Substitutions in a minibinder against a chorismate-binding protein

The target, a chorismate-binding protein from Flavobacteriales: MFQFIESICCLNRELRNIDLHQERFERTRADVFPNAPFMSLIEAIQIPDELSNDKYKVRVIYGKEIESIEFIPYEIKEINTIQLHKIGNEITYEFKYADRWFFDEYIKETGCDDLVLVRANYITDAIYSNLIFFNGIEWHTPTTSLLQGTMRESLLREGKILEKNIKTRDLKNYYSFKRINSMMNFDEAQTFDIQVLLDSL

The starting minibinder, 86 residues long: MFNYALYDNMTEEQLKQELKSNFDLLEEHTEVHSENAENGTLDVEKAKKQFKNTFILIEGAASRLIQKIKHKDEEEPDSDDFEFDF

Predicted complex (target, then binder):
Amino acid sequence: MFQFIESICCLNRELRNIDLHQERFERTRADVFPNAPFMSLIEAIQIPDELSNDKYKVRVIYGKEIESIEFIPYEIKEINTIQLHKIGNEITYEFKYADRWFFDEYIKETGCDDLVLVRANYITDAIYSNLIFFNGIEWHTPTTSLLQGTMRESLLREGKILEKNIKTRDLKNYYSFKRINSMMNFDEAQTFDIQVLLDSL
Amino acid sequence: MFNYALYDNMTEEQLKQELKSNFDLLEEHTEVHSENAENGTLDVEKAKKQFKNTFILIEGAASRLIQKIKHKDEEEPDSDDFEFDF
Repeated sequence: MFQFIESICCLNRELRNIDLHQERFERTRADVFPNAPFMSLIEAIQIPDELSNDKYKVRVIYGKEIESIEFIPYEIKEINTIQLHKIGNEITYEFKYADRWFFDEYIKETGCDDLVLVRANYITDAIYSNLIFFNGIEWHTPTTSLLQGTMRESLLREGKILEKNIKTRDLKNYYSFKRINSMMNFDEAQTFDIQVLLDSL
Repeated sequence: MFNYALYDNMTEEQLKQELKSNFDLLEEHTEVHSENAENGTLDVEKAKKQFKNTFILIEGAASRLIQKIKHKDEEEPDSDDFEFDF
């Protein structure tokens, strides 16, 4: 039946950014369903007594109501190869359901572990993560991101990152970048030298 | 801002059922907002947004169904490894 997912990090038996996940959960349901009742994620997610202090993905599948909740052991994967990749309008603001087959084809074509997507010369996201870029003084995240991740939003609210229009030609002004998502915060995220992107220009 | 990663993980049969459910949702919106208009309680901007989002869901499910049919004999990507965990 449905259709939407919240992927929530559980680490040390604590739910990361649960308030932001709650906001997105309610907003999505209000934007799609005419009469969705309020539902609390904190109340719905029952952390099993046997769950360890390790990292888990809490996968919440929902439509008008919650369909399932799973705790899935999770490890952040190391990315060894990453480069720029141009995308066209076939991945539009309908980005909400970007075609995985598209991205699978891009990975097959390049042989990379991930790609930094560029549309109309603007940096957007990596395939599975938002991006933040360090210029020596502060961290910037593209205003043209395709998906508004909860970690991205958290860092914006904390003032740790700033939205900027970032074109491919602007990349030379940065030293490094990181990928961030709901499962991978600032401190957990691998740092990449900006040169790995500049080499693909 | 919708996270539609689930459509990528659905089978052809599941996508057919989702497309049907999206049309049922369109009918539900028609009924609810028509009733609200008759009762003088219609929120026009909310209704427009909900109809727009329902059409986006229909297109999303239909697009994914076409992709599944096009790639029928290919091995599907492992969804657990590359889920959109934004």

The site had three parts. The binder's N-terminal loop lay along the target strand carrying Phe4 and Ile5. Its two helices covered a largely nonpolar surface around target Val32, Phe33, Pro34 and Tyr97. Its C-terminal tail set acidic side chains against target Lys57 and Arg59, and phenylalanines around target Tyr128.

All structures and binding outcomes here were computed predictions, not measurements. Each mutant was built on and compared with the working design, the best sequence up to that point. Substituted residues always belong to the binder.

The first mutant, Glu75 to Asp with Phe82 to Leu, scored level with the starting design and was not kept. Glu75 had only grazed target Trp101, and the shorter Asp had no lasting partner. Leu82 rested on target Tyr128 as Phe had, suggesting that this contact did not require an aromatic ring.

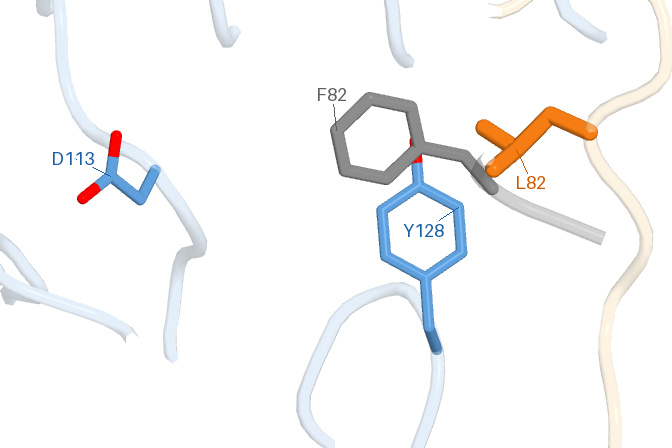
Phe82 to Leu near target Asp113 and Tyr128, with the old side chain in gray, the new one in orange and target residues in blue. Throughout, dashed lines are the polar contacts of just the one model drawn; the text follows the consensus of the predictions, so the two can differ.

Ser79 to Gly left predicted binding about the same and was set aside. Both residues merely brushed target Arg100, so the serine hydroxyl probably contributed little.

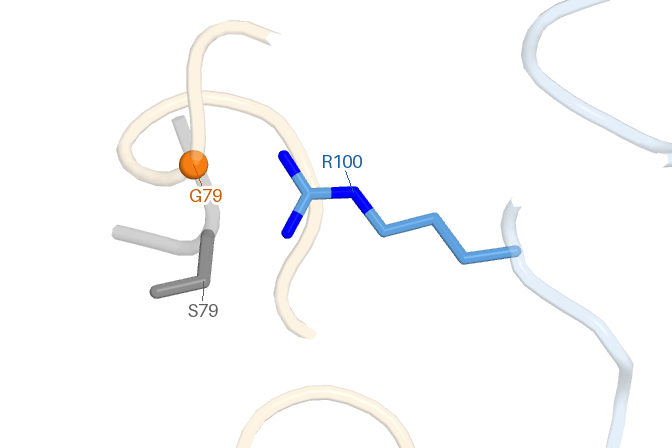
Ser79 to Gly beside target Arg100.

Ser21 to Phe with Glu59 to Tyr was neither favored nor disfavored, and the working design stayed unchanged. Position 21 traded target Phe2 for target Met1 and Phe33, while Tyr59 reached target Phe95. Binder Glu28 lost its salt bridge to target Lys64 and binder Arg64 left target Tyr97, which may have offset the new aromatic packing.

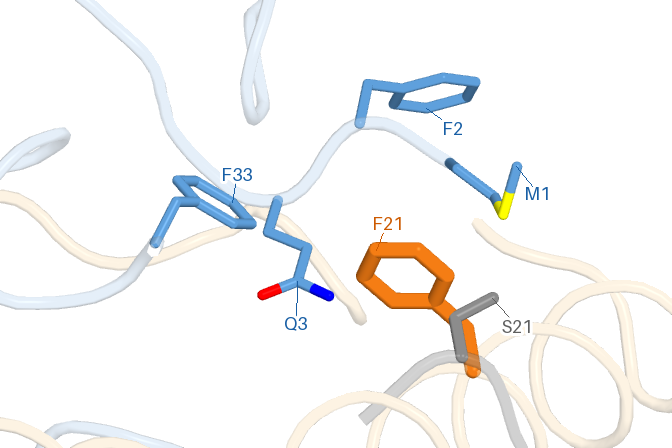
Ser21 to Phe among target Met1, Phe2, Gln3 and Phe33.

Phe84 to Trp with Phe86 to Leu also scored level and was dropped. Trp84 kept target Phe103 and Tyr128 and extended to Lys96 and Ala98. Leu86 gave up target Asp125, Tyr128, Ser129 and Asn130, but its backbone still hydrogen-bonded to target Arg24 and Thr150. The larger and smaller side chains may have balanced each other.

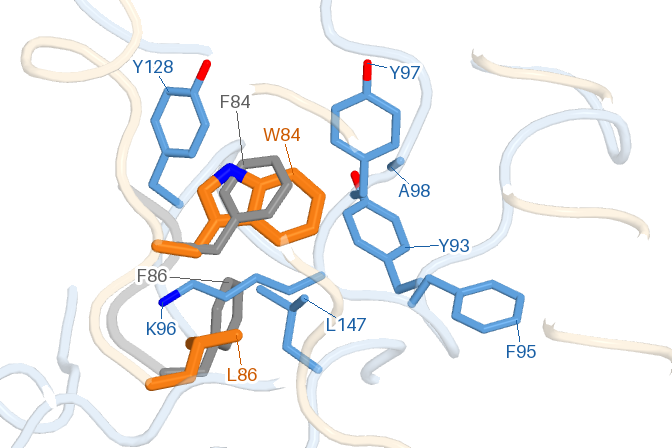
Phe84 to Trp and Phe86 to Leu, with target Lys96, Ala98, Tyr128 and Leu147.

The mutant combining Asn3 to Gly and Gln67 to His was predicted to bind more tightly and became the working design. Asn3 had leaned on target Ile5, whereas Gly3 made a backbone hydrogen bond to target Thr28, and binder Tyr4 now paired its backbone with that of target Ile5. Glycine's freedom of conformation plausibly let the loop resettle, although binder Phe2 lost its earlier packing. His67 exchanged a hydrogen bond to target Asp99 for contact with the ring of target Trp101. Neither substitution was tested alone, so the gain belonged to the pair.

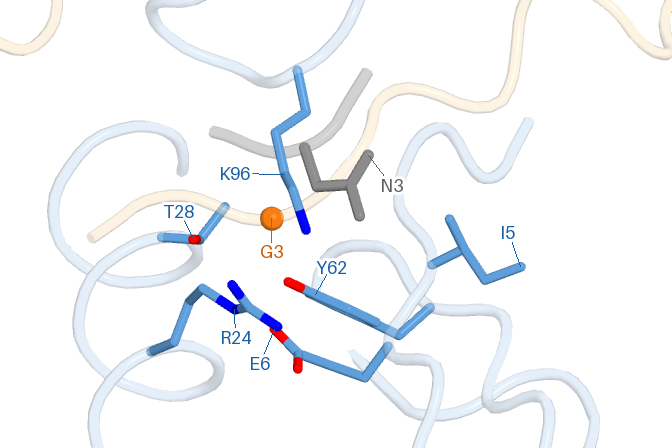
Asn3 to Gly near target Ile5, Arg24 and Thr28.

Ser63 to Ala with Phe86 to Leu made no clear difference to the calculation and was not kept. Position 63 lost only a marginal contact with target Asp99. Leu86 again left target Tyr128 while preserving backbone bonds to target Arg24 and Thr150, hinting that the main chain mattered more here than the ring.

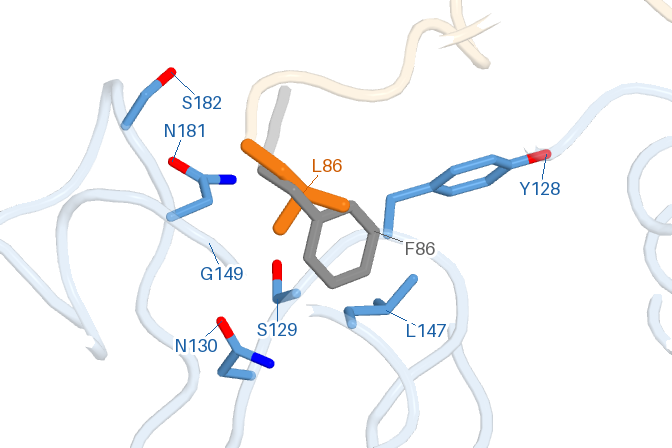
Phe86 to Leu among target Tyr128, Ser129, Leu147 and Gly149.

Ser63 to Trp scored alongside the working design and did not replace it. Despite its size, Trp found no stable partner where Ser had skimmed target Asp99. As with Ala, the position appeared to offer little access to the target.

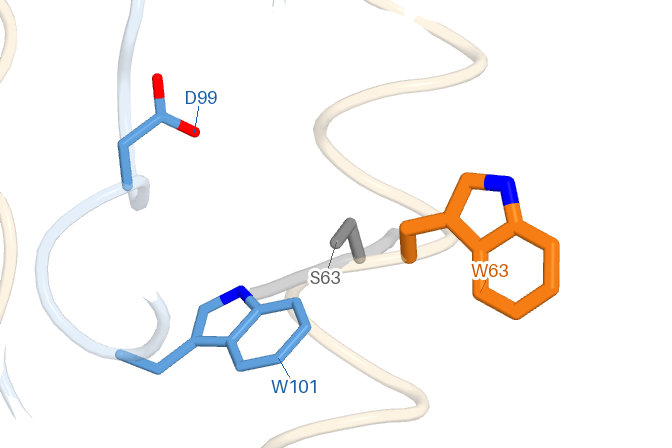
Ser63 to Trp near target Asp99 and Trp101.

Phe2 to Leu with Leu6 to Val was predicted to be neutral and was set aside. Position 2 stayed on target Asp31 but exchanged Arg27 and Phe95 for Thr28, Lys96 and Tyr97. Val6 shifted its packing to target Ile5 and retained the backbone bond to target Gln3. The loop seemed able to accommodate smaller nonpolar side chains.

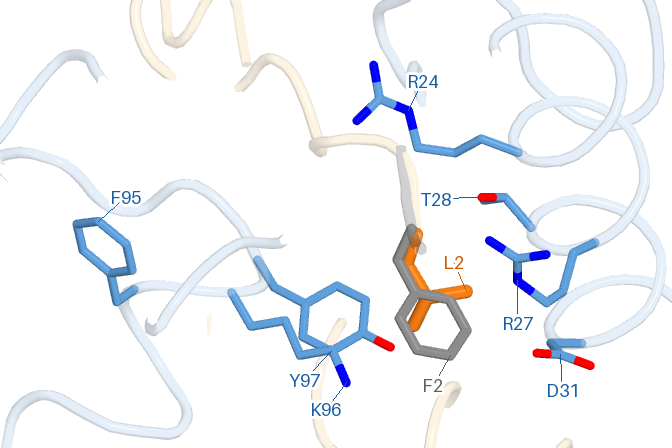
Phe2 to Leu among target Arg27, Thr28, Asp31, Phe95, Lys96 and Tyr97.

The calculation favored Glu18 to Ala with Lys46 to Leu, and both were carried forward. Glu18 had rested against target Met1, which Ala scarcely reached, and position 46 only grazed target Ala30 before and after. Two charges left the edge of the interface, but the contacts did not explain the gain.

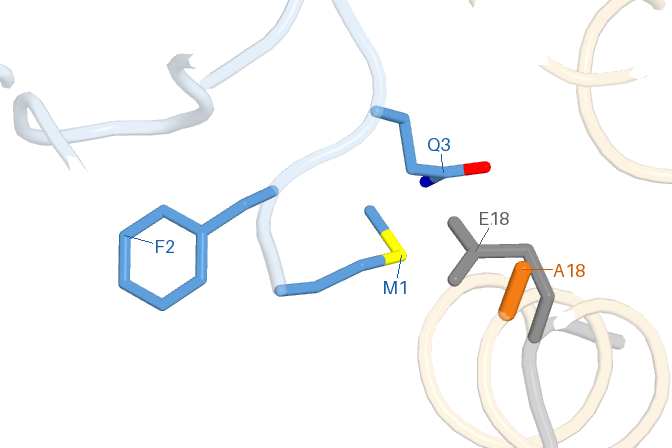
Glu18 to Ala beside target Met1, Phe2 and Gln3.

Asp85 to Pro left predicted binding essentially unchanged and was not adopted. Proline lost the salt bridge to target Lys57 and the hydrogen bond to target Ser7, but lay against target Asn181 and Met183 and kept the backbone bonds to target Ser182. That packing, or proline's rigidity, may have compensated.

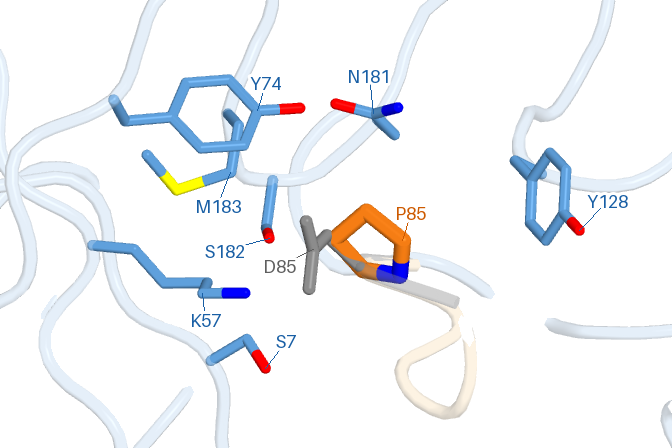
Asp85 to Pro with target Ser7, Lys57, Asn181, Ser182 and Met183.

Glu28 to Leu with Leu57 to Ile was predicted to weaken binding greatly and was rejected. Leu28 still met target Pro34 but lacked the acid that had paired with target Lys64 in some earlier models. Ile57 kept target Phe4 and moved from target Tyr97 to target Phe2 and Val32, while binder Leu6 and Tyr7 lost contacts with target Ile5 and Gln3, respectively. Isoleucine branches close to the backbone and may have fitted this helix poorly, though either substitution could have been responsible.

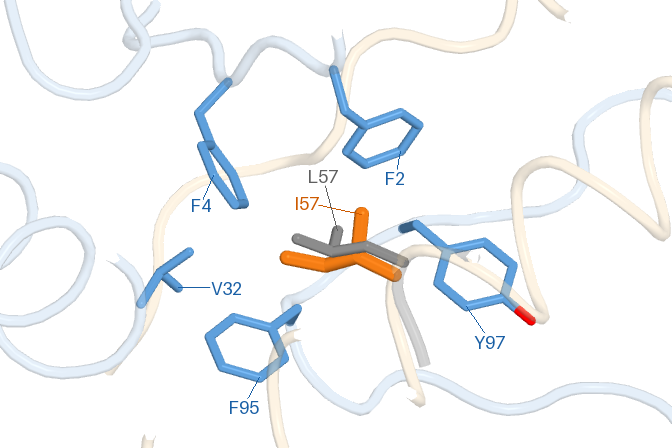
Leu57 to Ile among target Phe2, Phe4, Val32 and Tyr97.

Ser21 to Thr with Glu83 to Asn scored about even, so the working design stood. Thr21 gained packing on target Met1 and Phe2 and a hydrogen bond to the former's backbone. Asn83 surrendered salt bridges to target Lys57 and Arg59 and settled on target Tyr128. A gain may have masked a loss, or both effects may have been small.

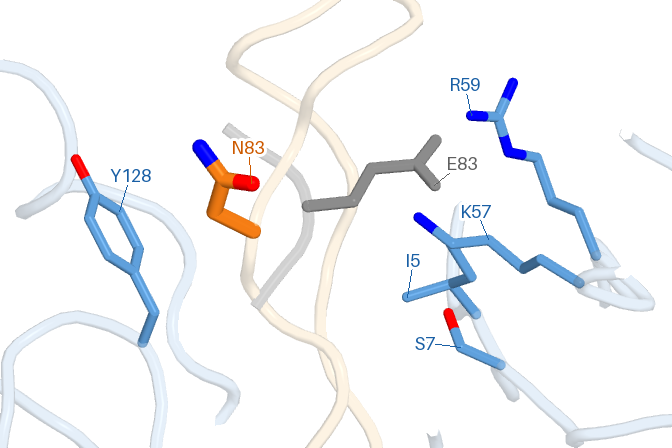
Glu83 to Asn near target Lys57, Arg59 and Tyr128.

His29 to Asn was predicted to strengthen binding and joined the working design. His had hydrogen-bonded to the backbone of target Val32 and touched target Phe33 and Pro34, and Asn kept only Pro34. However, binder Gln50 now also reached that proline, and the tail gained contacts with target Arg100 and Asp104. The smaller side chain perhaps allowed the binder to seat more closely.

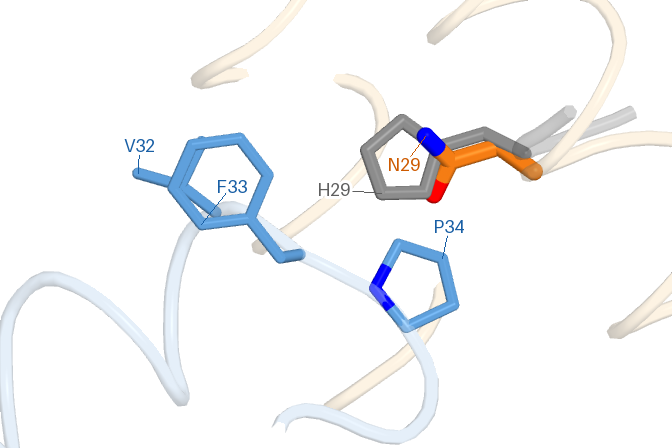
His29 to Asn beside target Val32, Phe33 and Pro34.

Phe82 to Asn with Phe86 to Trp brought no clear predicted change and was dropped. Asn82 kept target Tyr128 but lost target Arg100 and Asp104. Trp86 retained the partners of Phe and added target Gly149, so this pocket apparently had room for a larger ring.

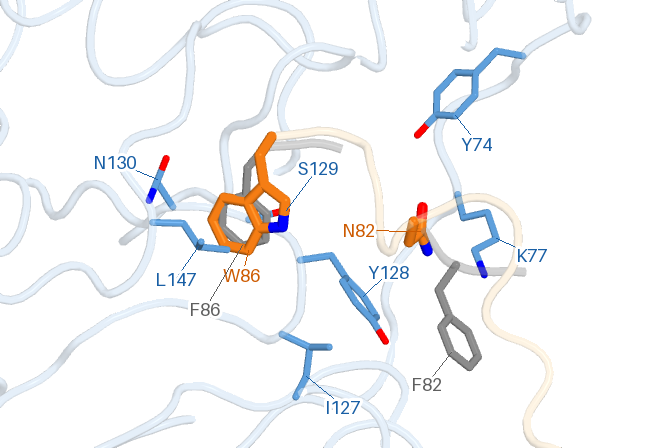
Phe82 to Asn and Phe86 to Trp around target Tyr128, Ser129, Asn130 and Leu147.

Leu25 to Trp scored far below the working design and was discarded. Leu had sat against target Phe33, and Trp kept that contact while adding target Gln3. No lost contact accounted for the drop, but the bulky indole may have crowded the space between helix and target. Touching more residues was no guarantee of tighter predicted binding.

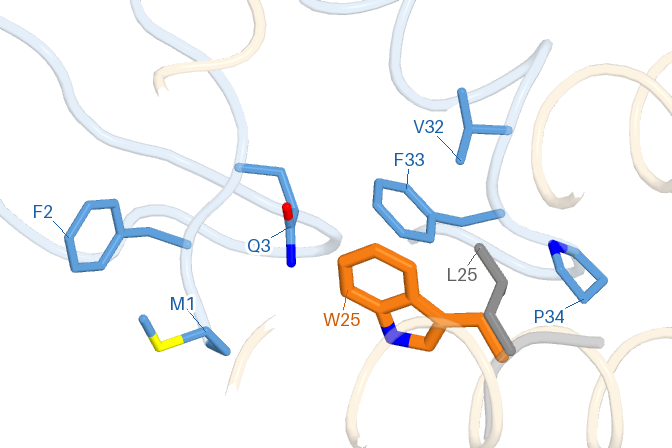
Leu25 to Trp near target Gln3, Val32 and Phe33.

With Asn53 to Asp and Asp85 to Asn, the mutant was predicted to bind more weakly and was not kept. Asn53 had hydrogen-bonded to the backbone of target Asp31, whereas Asp53 turned to target Val32 and Tyr97. Asn85 replaced the salt bridge to target Lys57 with a hydrogen bond. Since Pro85 had shed the same charge without penalty, position 53 was the likelier cause, though unproven: Asp lacks the amide's hydrogen-bond donor and could be repelled by target Asp31.

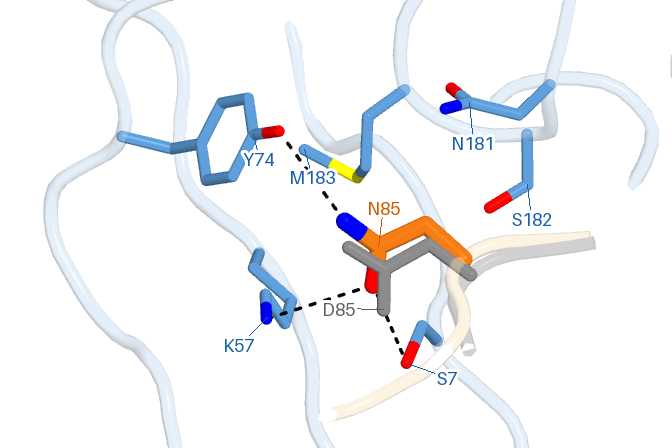
Asp85 to Asn with target Ser7, Lys57, Tyr74 and Ser182.

Ala5 to Leu with Asp78 to Ser scored on a par with the working design and was set aside. Leu5 extended beyond target Phe4 to target Gln3, Phe95 and Tyr97, while position 78 had no lasting partner in either form. The added nonpolar surface brought no evident computed benefit.

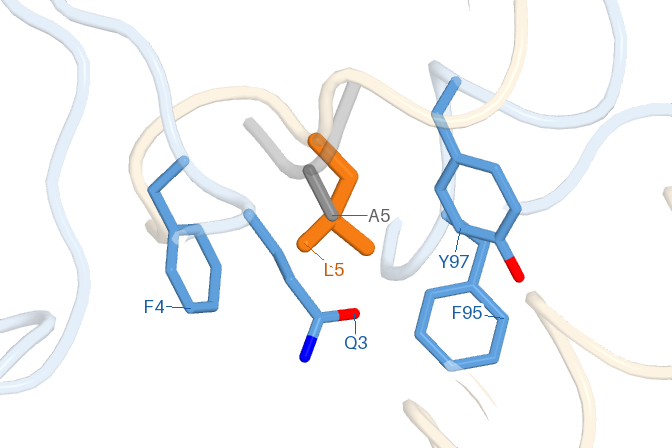
Ala5 to Leu among target Gln3, Phe4, Phe95 and Tyr97.

The best design overall carried Asn3 to Gly, Glu18 to Ala, His29 to Asn, Lys46 to Leu and Gln67 to His. It was predicted to bind far more tightly than the start, through a confidently modelled interface.

Its sequence: MFGYALYDNMTEEQLKQALKSNFDLLEENTEVHSENAENGTLDVELAKKQFKNTFILIEGAASRLIHKIKHKDEEEPDSDDFEFDF

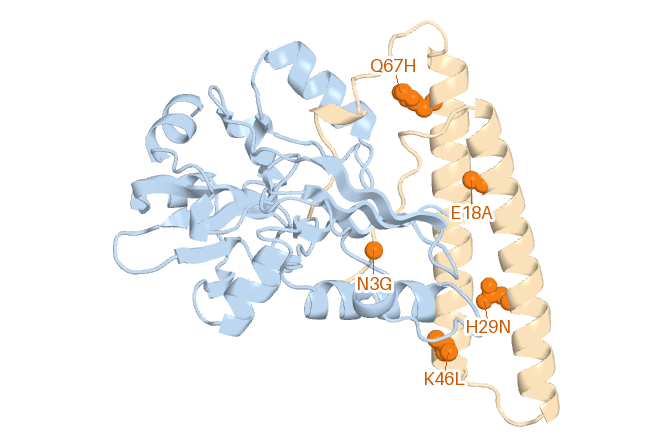
The final complex, with the target in pale blue, the binder in pale orange and side chains that differ from the start as orange spheres.

For this target, the predictions favored modestly sized side chains on the binder's helices: Leu25 against target Phe33, Asn29 and Glu28 beside target Pro34, Leu57 on target Phe4, and a neutral Asn53 bonded to the backbone of target Asp31. They also favored two pairs: a flexible Gly3 with His67 on target Trp101, and uncharged Ala18 and Leu46 at the rim.

The binder's tail made backbone bonds from positions 85 and 86 to target Ser182 and Arg24 and gathered nonpolar side chains around target Tyr128. It tolerated variety, including Phe, Leu or Trp at 86, but no mutant altered there scored above the working design. The changes the predictions advised against all involved the helical face: a bulky ring at 25, Leu28 combined with Ile57, and, less severely, Asp53 combined with Asn85.